Side-chain replacements in a minibinder against a protein adenylyltransferase

The target is a protein adenylyltransferase, or possibly one domain of it. Its binding site is a mostly helical surface where nonpolar side chains lie beside acidic ones, with a small contribution from a strand.

Target sequence: MKSLEEIKNILNAHKEELRRRYKVKELGIFGSYVRSKQKEGSDIDILAEFENEMELGGFEYIGLMTDLEDYLRETLNIKPHLASKKHAMASDKWELIKNEVVYVFVETKNANKIEI

The binder is a helical miniprotein of 69 residues, starting from this sequence: MAAYLRELIERAERSENAEARALLREFPRQLGRDYAEAVEDGTFDDAAHQELIDAYRGFTDRLERLVLQ

All structures and binding outcomes here are computational estimates, and none has been measured.

The target's F59, Y61, I62 and M65 form a nonpolar patch that continues past G63 and T66 to the acidic D67, E69 and D70. In the starting model, the binder's second helix sets F27, P28 and L31 against target F59 and reaches target H87 with Y35. Its third helix lays L52, I53, Y56 and R57 along the target helix. Both chains have an F59, and the two touch. Each step is compared with the parent sequence, meaning the best design up to that point.

The first step is P28→E + D46→E, and predicted binding is greatly weakened relative to the parent sequence. In the parent, binder P28 rests against target F59, while binder D46, in the third helix, grazes target H81. The variant cannot be placed reliably on the target. A carboxylate beside a phenyl ring may be costly, though the two replacements cannot be judged separately.

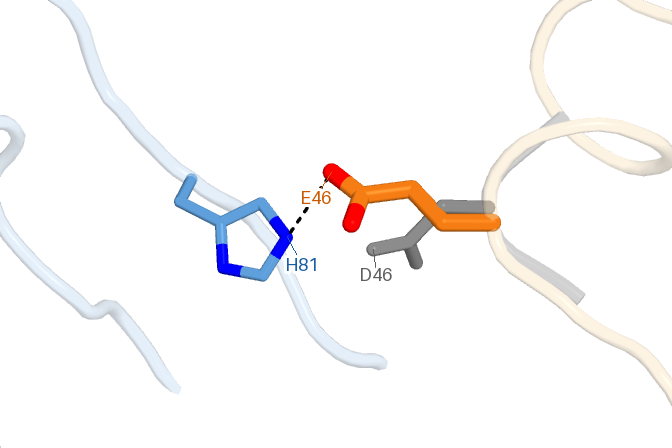
Binder D46→E beside target H81, with the old side chain in gray, the new one in orange and the target in blue. Here and below, any dashes link polar atoms that lie close in one sampled model; only those that persist from model to model count as bonds in the text.

Adding Y35→A + L52→F to the binder should make binding much weaker. Binder Y35 lies against target G58, Y61 and H87 and hydrogen-bonds to that histidine, while binder L52 meets target I62. No dependable complex emerges for the variant. Alanine lacks both the ring and the hydroxyl, and phenylalanine may crowd a space that fits leucine.

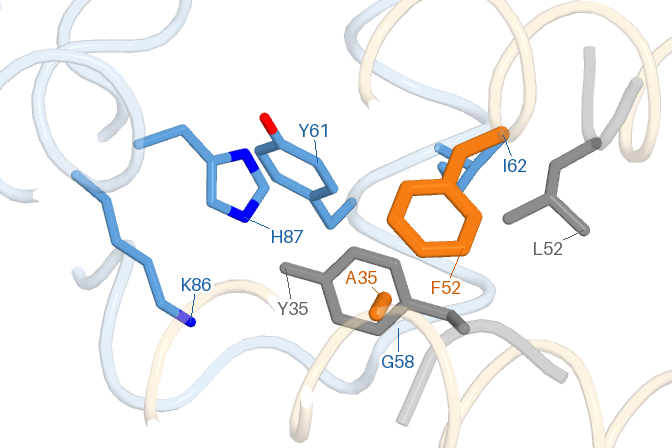
Binder Y35→A + L52→F with target G58, Y61, I62, K86 and H87.

The next change is A3→E + P28→H, and the computed outcome is a steep decline. Binder A3, in the first helix, only brushes target R21, whereas binder P28 is seated against target F59. The larger, more polar histidine may fit that seat poorly, but the variant's placement is too uncertain to tell.

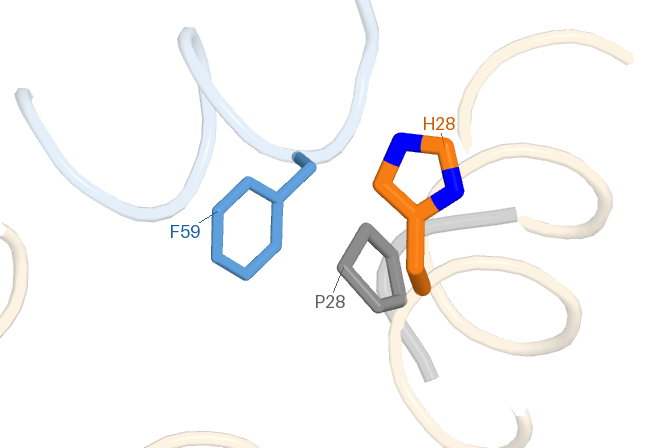
Binder P28→H near target F59, with the variant laid onto the parent's pose.

Per the model, Y56→H + F59→W probably impairs recognition of the target severely. Binder Y56 spans target F59, I62, G63 and T66, and binder F59 touches its namesake. The variant has no trustworthy pose. Both new side chains are aromatic, which suggests that size and shape matter beyond simply having a ring, in at least one of these places.

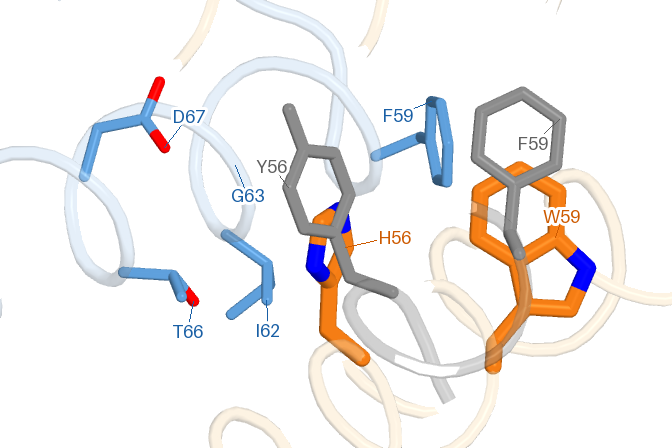
Binder Y56→H + F59→W with target F59, I62, G63, T66 and D67.

With M1→F + P28→V installed, the design is expected to be a far inferior binder. Binder M1, in the terminal loop, skims target F59, L64 and D67. Valine keeps binder position 28 small and nonpolar beside target F59, yet the model finds no convincing arrangement. Proline's particular shape may matter, or the new terminal ring may interfere.

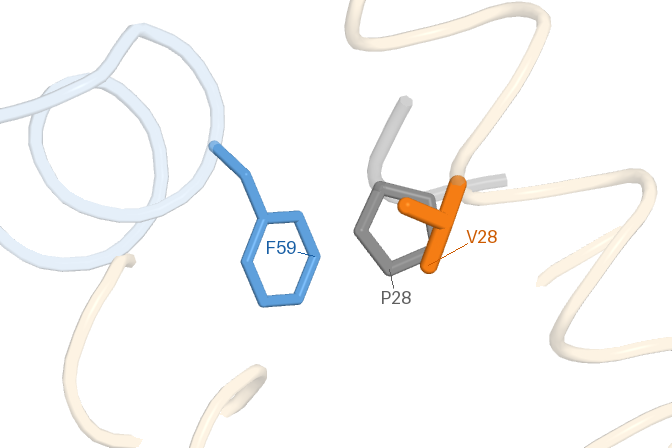
Binder P28→V near target F59, superimposed on the parent's pose.

For A2→G + Y56→Q, the prediction is binding much weakened relative to the parent sequence. Binder G2 keeps the backbone hydrogen bond to target D67. Binder Q56 still touches target F59 and I62 and hydrogen-bonds to the backbone of target F59 and G63, but loses tyrosine's packing over G63 and T66. Binder H49 also gains contact with target Y61. Because target G63 has no side chain, it leaves a flat surface that a ring can cover, and new hydrogen bonds may not repay the loss of that cover.

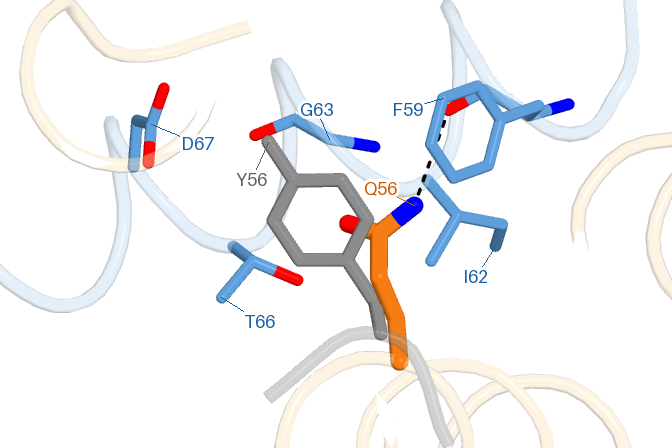
Binder Y56→Q with target F59, I62, G63, T66 and D67.

Adding A2→S + I53→K should make binding tighter. Binder I53 leans on target T66, whereas K53 forms a salt bridge with target E69. Binder S2 only grazes target D67, but the backbone of binder M1 takes up a hydrogen bond to it, and binder H49 gains contact with target Y61. A long, positive side chain at the site's acidic edge is a plausible explanation, although the lysine is not tested alone. This variant becomes the parent sequence.

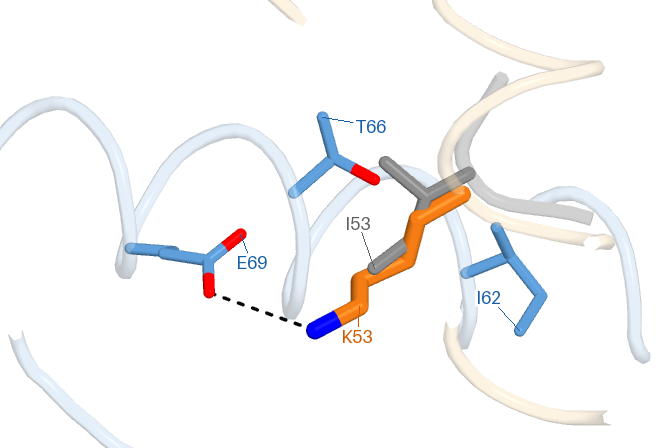
Binder I53→K with target I62, T66 and E69.

The binder next receives M1→N + V39→H, and the predicted outcome is a large decline. In the parent, binder M1 bonds to target D67 through its backbone, and binder V39, in the second helix, lightly touches target H87. The variant has no reliable placement, and these modest contacts do not explain so large a loss.

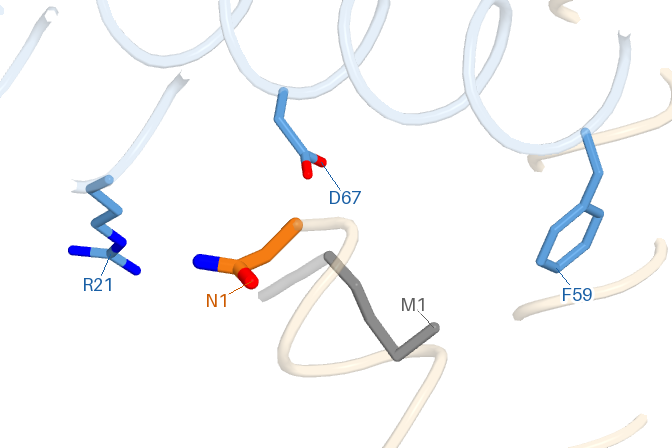
Binder M1→N with target R21, F59 and D67.

According to the model, S2→K + Y56→N probably does great harm to recognition. Lysine might seem suited to the neighboring target D67, but no credible complex forms to show such a pairing. Asparagine is short and polar, and probably cannot cover the stretch from target F59 to T66 as binder Y56 does.

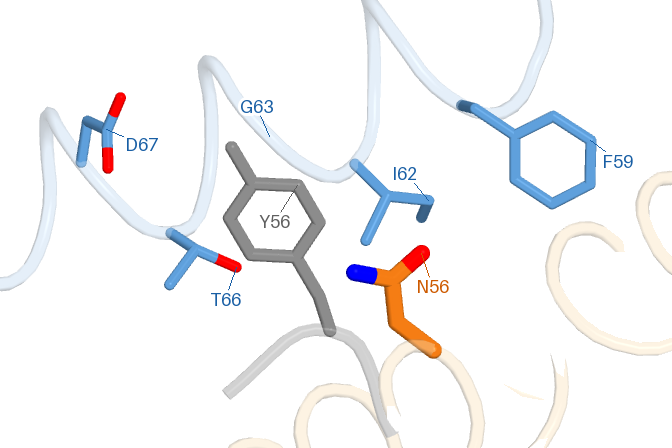
Binder Y56→N with target F59, I62, G63, T66 and D67.

With P28→F + Y56→E in place, the binder is predicted to be far inferior. Both original residues touch target F59, and the variant's position on the target is unresolved. Phenylalanine adds bulk where proline fits, while glutamate brings a negative charge to a largely nonpolar surface near target D67. Either could be responsible.

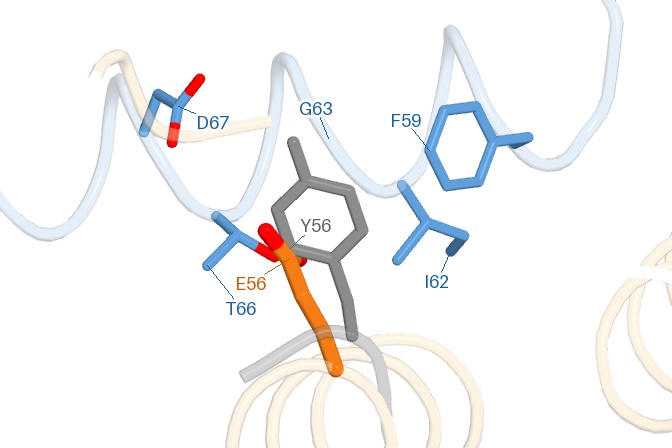
Binder Y56→E, laid onto the parent's pose, with target F59, I62, G63, T66 and D67.

The next step is F27→V + R57→L, with computed binding weakened relative to the parent sequence. Binder F27 reaches target F59, but the shorter valine makes no lasting contact. Binder R57 lies along target T66 and forms salt bridges with target E69 and D70, whereas leucine merely brushes T66. Nonpolar contact and charge pairing disappear together, and both losses may contribute.

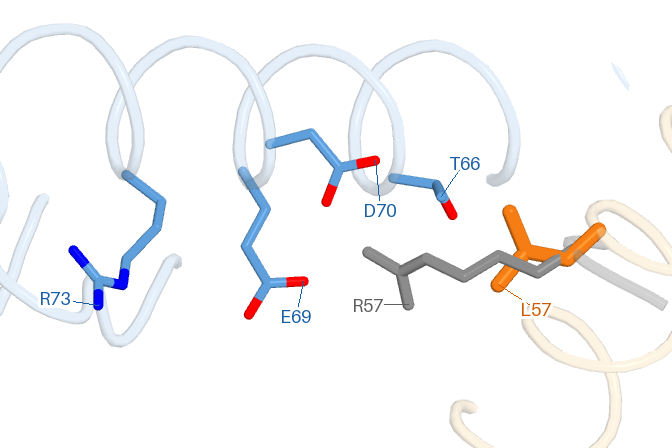
Binder R57→L with target T66, E69, D70 and R73.

Introducing V39→A + F59→Q is expected to make binding far weaker. Binder V39 has only a glancing contact with target H87, while binder F59 helps enclose target F59. The model cannot settle on a pose for the variant. Exchanging that phenyl ring for a polar amide seems the likelier cause, though the alanine cannot be excluded.

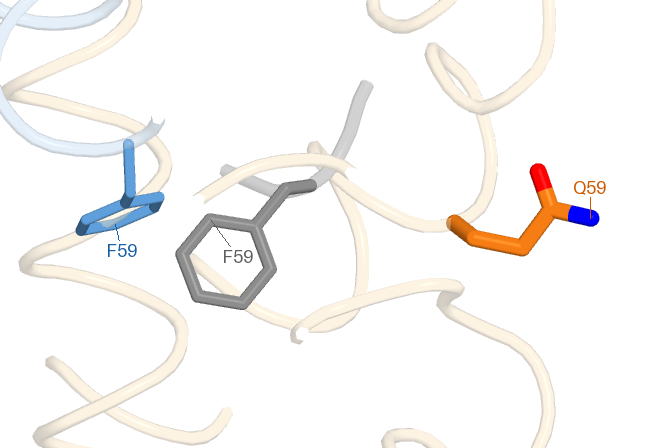
Binder F59→Q beside target F59, overlaid on the parent's pose.

The binder is changed by H49→L + E64→A, and the modelled outcome is an improvement. Both positions are in the third helix. Binder H49 sits against target Y61 and M65, while L49 only lightly touches target I62, M65 and L82. Binder position 64 has no stable target contact before or after, and binder M1 loses its hydrogen bond to target D67. The contacts do not explain the gain. Leucine may suit the nonpolar surroundings, or the replacements may stabilize the helix. Both are carried into the new parent sequence.

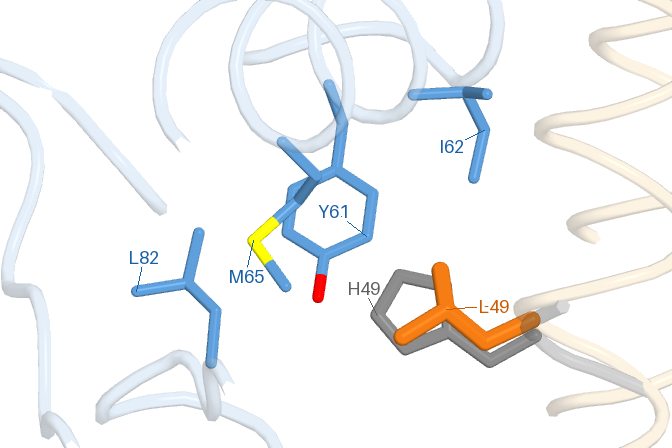
Binder H49→L with target Y61, I62, M65 and L82.

Per the model, S2→H + L49→W probably impairs recognition greatly. Binder S2 has a backbone hydrogen bond to target D67 in this parent, and histidine keeps it. Binder W49 presses against target Y61, I62 and M65, but binder F27 loses its contact with target F59. The bulky indole may shift the binder, so that fuller packing in one place costs packing in another.

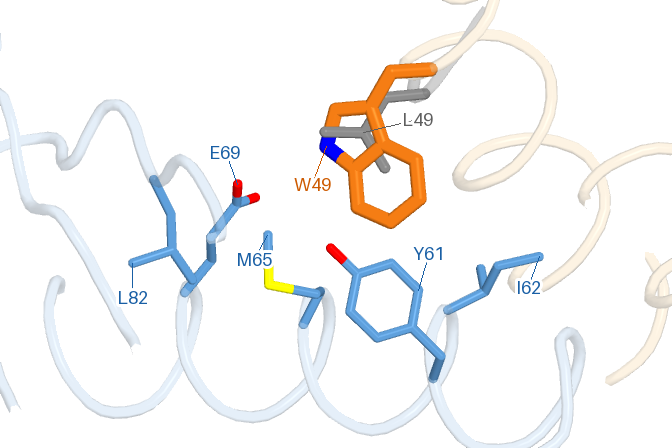
Binder L49→W with target Y61, I62, M65, E69 and L82.

With A3→P + K53→M installed, the design is predicted to be a roughly equivalent binder. Binder P3 grazes target R21 just as alanine does. Binder M53 gives up the salt bridge but lies across target M65, T66 and E69, while binder D46 and L49 settle against target H81 and M65, respectively. Added packing may offset the lost charge pair. The parent sequence stays as it is.

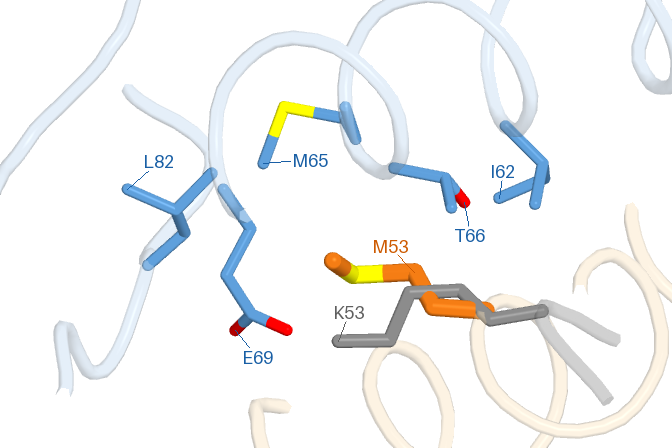
Binder K53→M with target I62, M65, T66, E69 and L82.

For M1→W + P28→L, predicted binding is sharply weakened relative to the parent sequence. Binder M1 has only marginal contacts with target F59, L64 and D67, and binder P28 still rests on target F59. No well-defined complex results. As with valine and phenylalanine, a nonpolar substitute for proline appears in a poor variant, though again alongside another replacement.

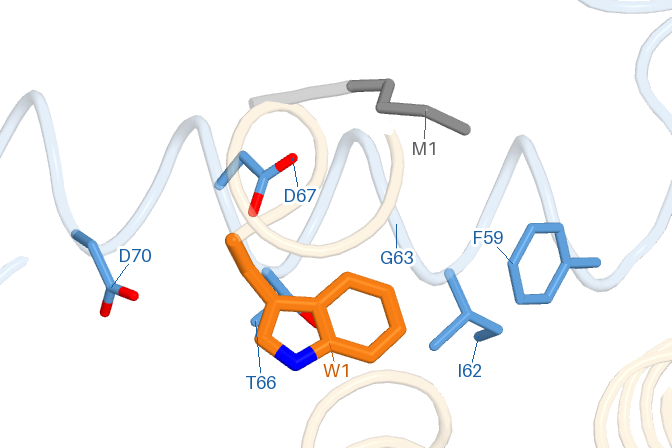
Binder M1→W, laid onto the parent's pose, with target F59, I62, G63, T66, D67 and D70.

Adding D46→S + Y56→M should make binding much weaker. Binder D46 hydrogen-bonds to target H81 in this parent, and serine makes no persistent contact. Binder M56 touches the same target residues as tyrosine: F59, I62, G63 and T66. The lost hydrogen bond may matter, and a flexible chain may cover the patch less well than a rigid ring even when its neighbors are the same. New packing of binder L49 against target M65 and binder K53 against target E69 apparently does not compensate.

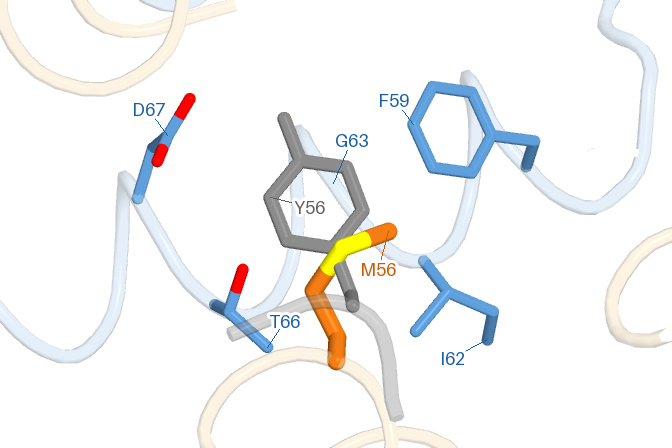
Binder Y56→M with target F59, I62, G63, T66 and D67.

The change S2→Y + P28→R is made, and the computed outcome is a decline. Binder Y2 lies against target Y22 and D67 but loses the backbone hydrogen bond to D67. Binder R28 keeps contact with target F59 and adds a salt bridge to target E60. Arginine's nonpolar stem and charged tip may partly make up for proline, which would fit a loss milder than in the other variants at this position.

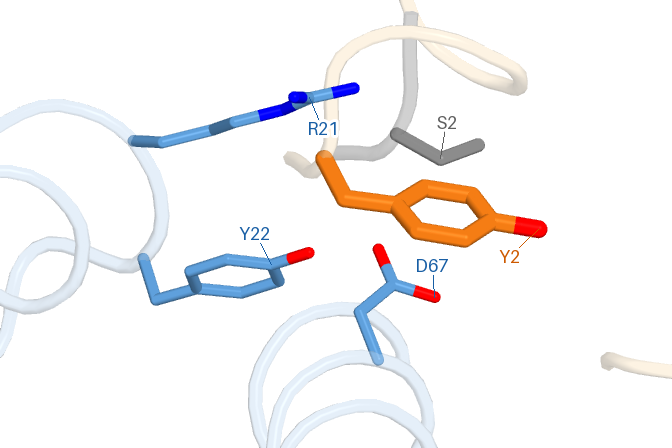
Binder S2→Y with target R21, Y22 and D67.

The best design overall carries A2→S + H49→L + I53→K + E64→A, and is predicted to bind far better than the start, with a confidently modelled interface.

Final sequence: MSAYLRELIERAERSENAEARALLREFPRQLGRDYAEAVEDGTFDDAALQELKDAYRGFTDRLARLVLQ

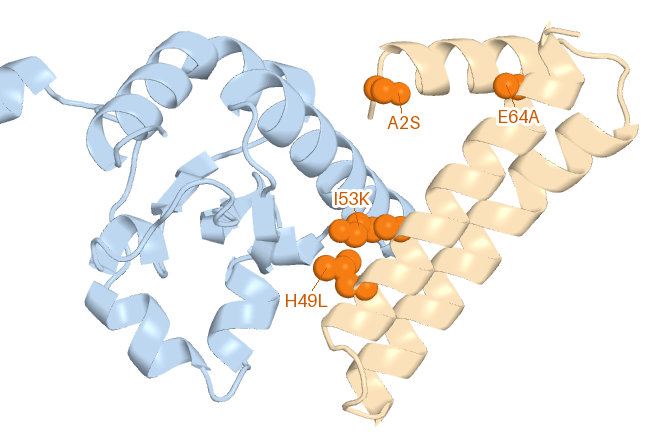
The whole final complex, with the target in pale blue, the binder in pale orange and the side chains that differ from the start as orange spheres.

The predictions favor a binder that surrounds target F59 and I62 with closely fitted nonpolar side chains. Binder F27, P28, L31, Y56 and F59 gather around the phenylalanine, and L31, L52 and Y56 cover the isoleucine. Proline at binder position 28 and tyrosine at 56 have the most consistent support, since every variant that replaces either ranks lower. Replacements always come in pairs, however, so each single-position preference is an inference.

Around that core, the favored design holds target H87 with the binder's aromatic Y35 and F44, and hydrogen-bonds to target H81 through binder D46 and to target D67 through the backbone of binder S2. It meets the acidic target E69 and D70 with the long, positive K53 and R57, although methionine also appears acceptable at binder position 53. Leucine is the favored choice at binder position 49.

The predictions argue against short polar or acidic side chains over the nonpolar patch, against trimming the binder's aromatic residues, and against extra bulk at binder positions 49, 52 and 59. They favor preserving the fit of the core while matching charge at its edge, since a new hydrogen bond or salt bridge does not rescue any variant here that alters that core.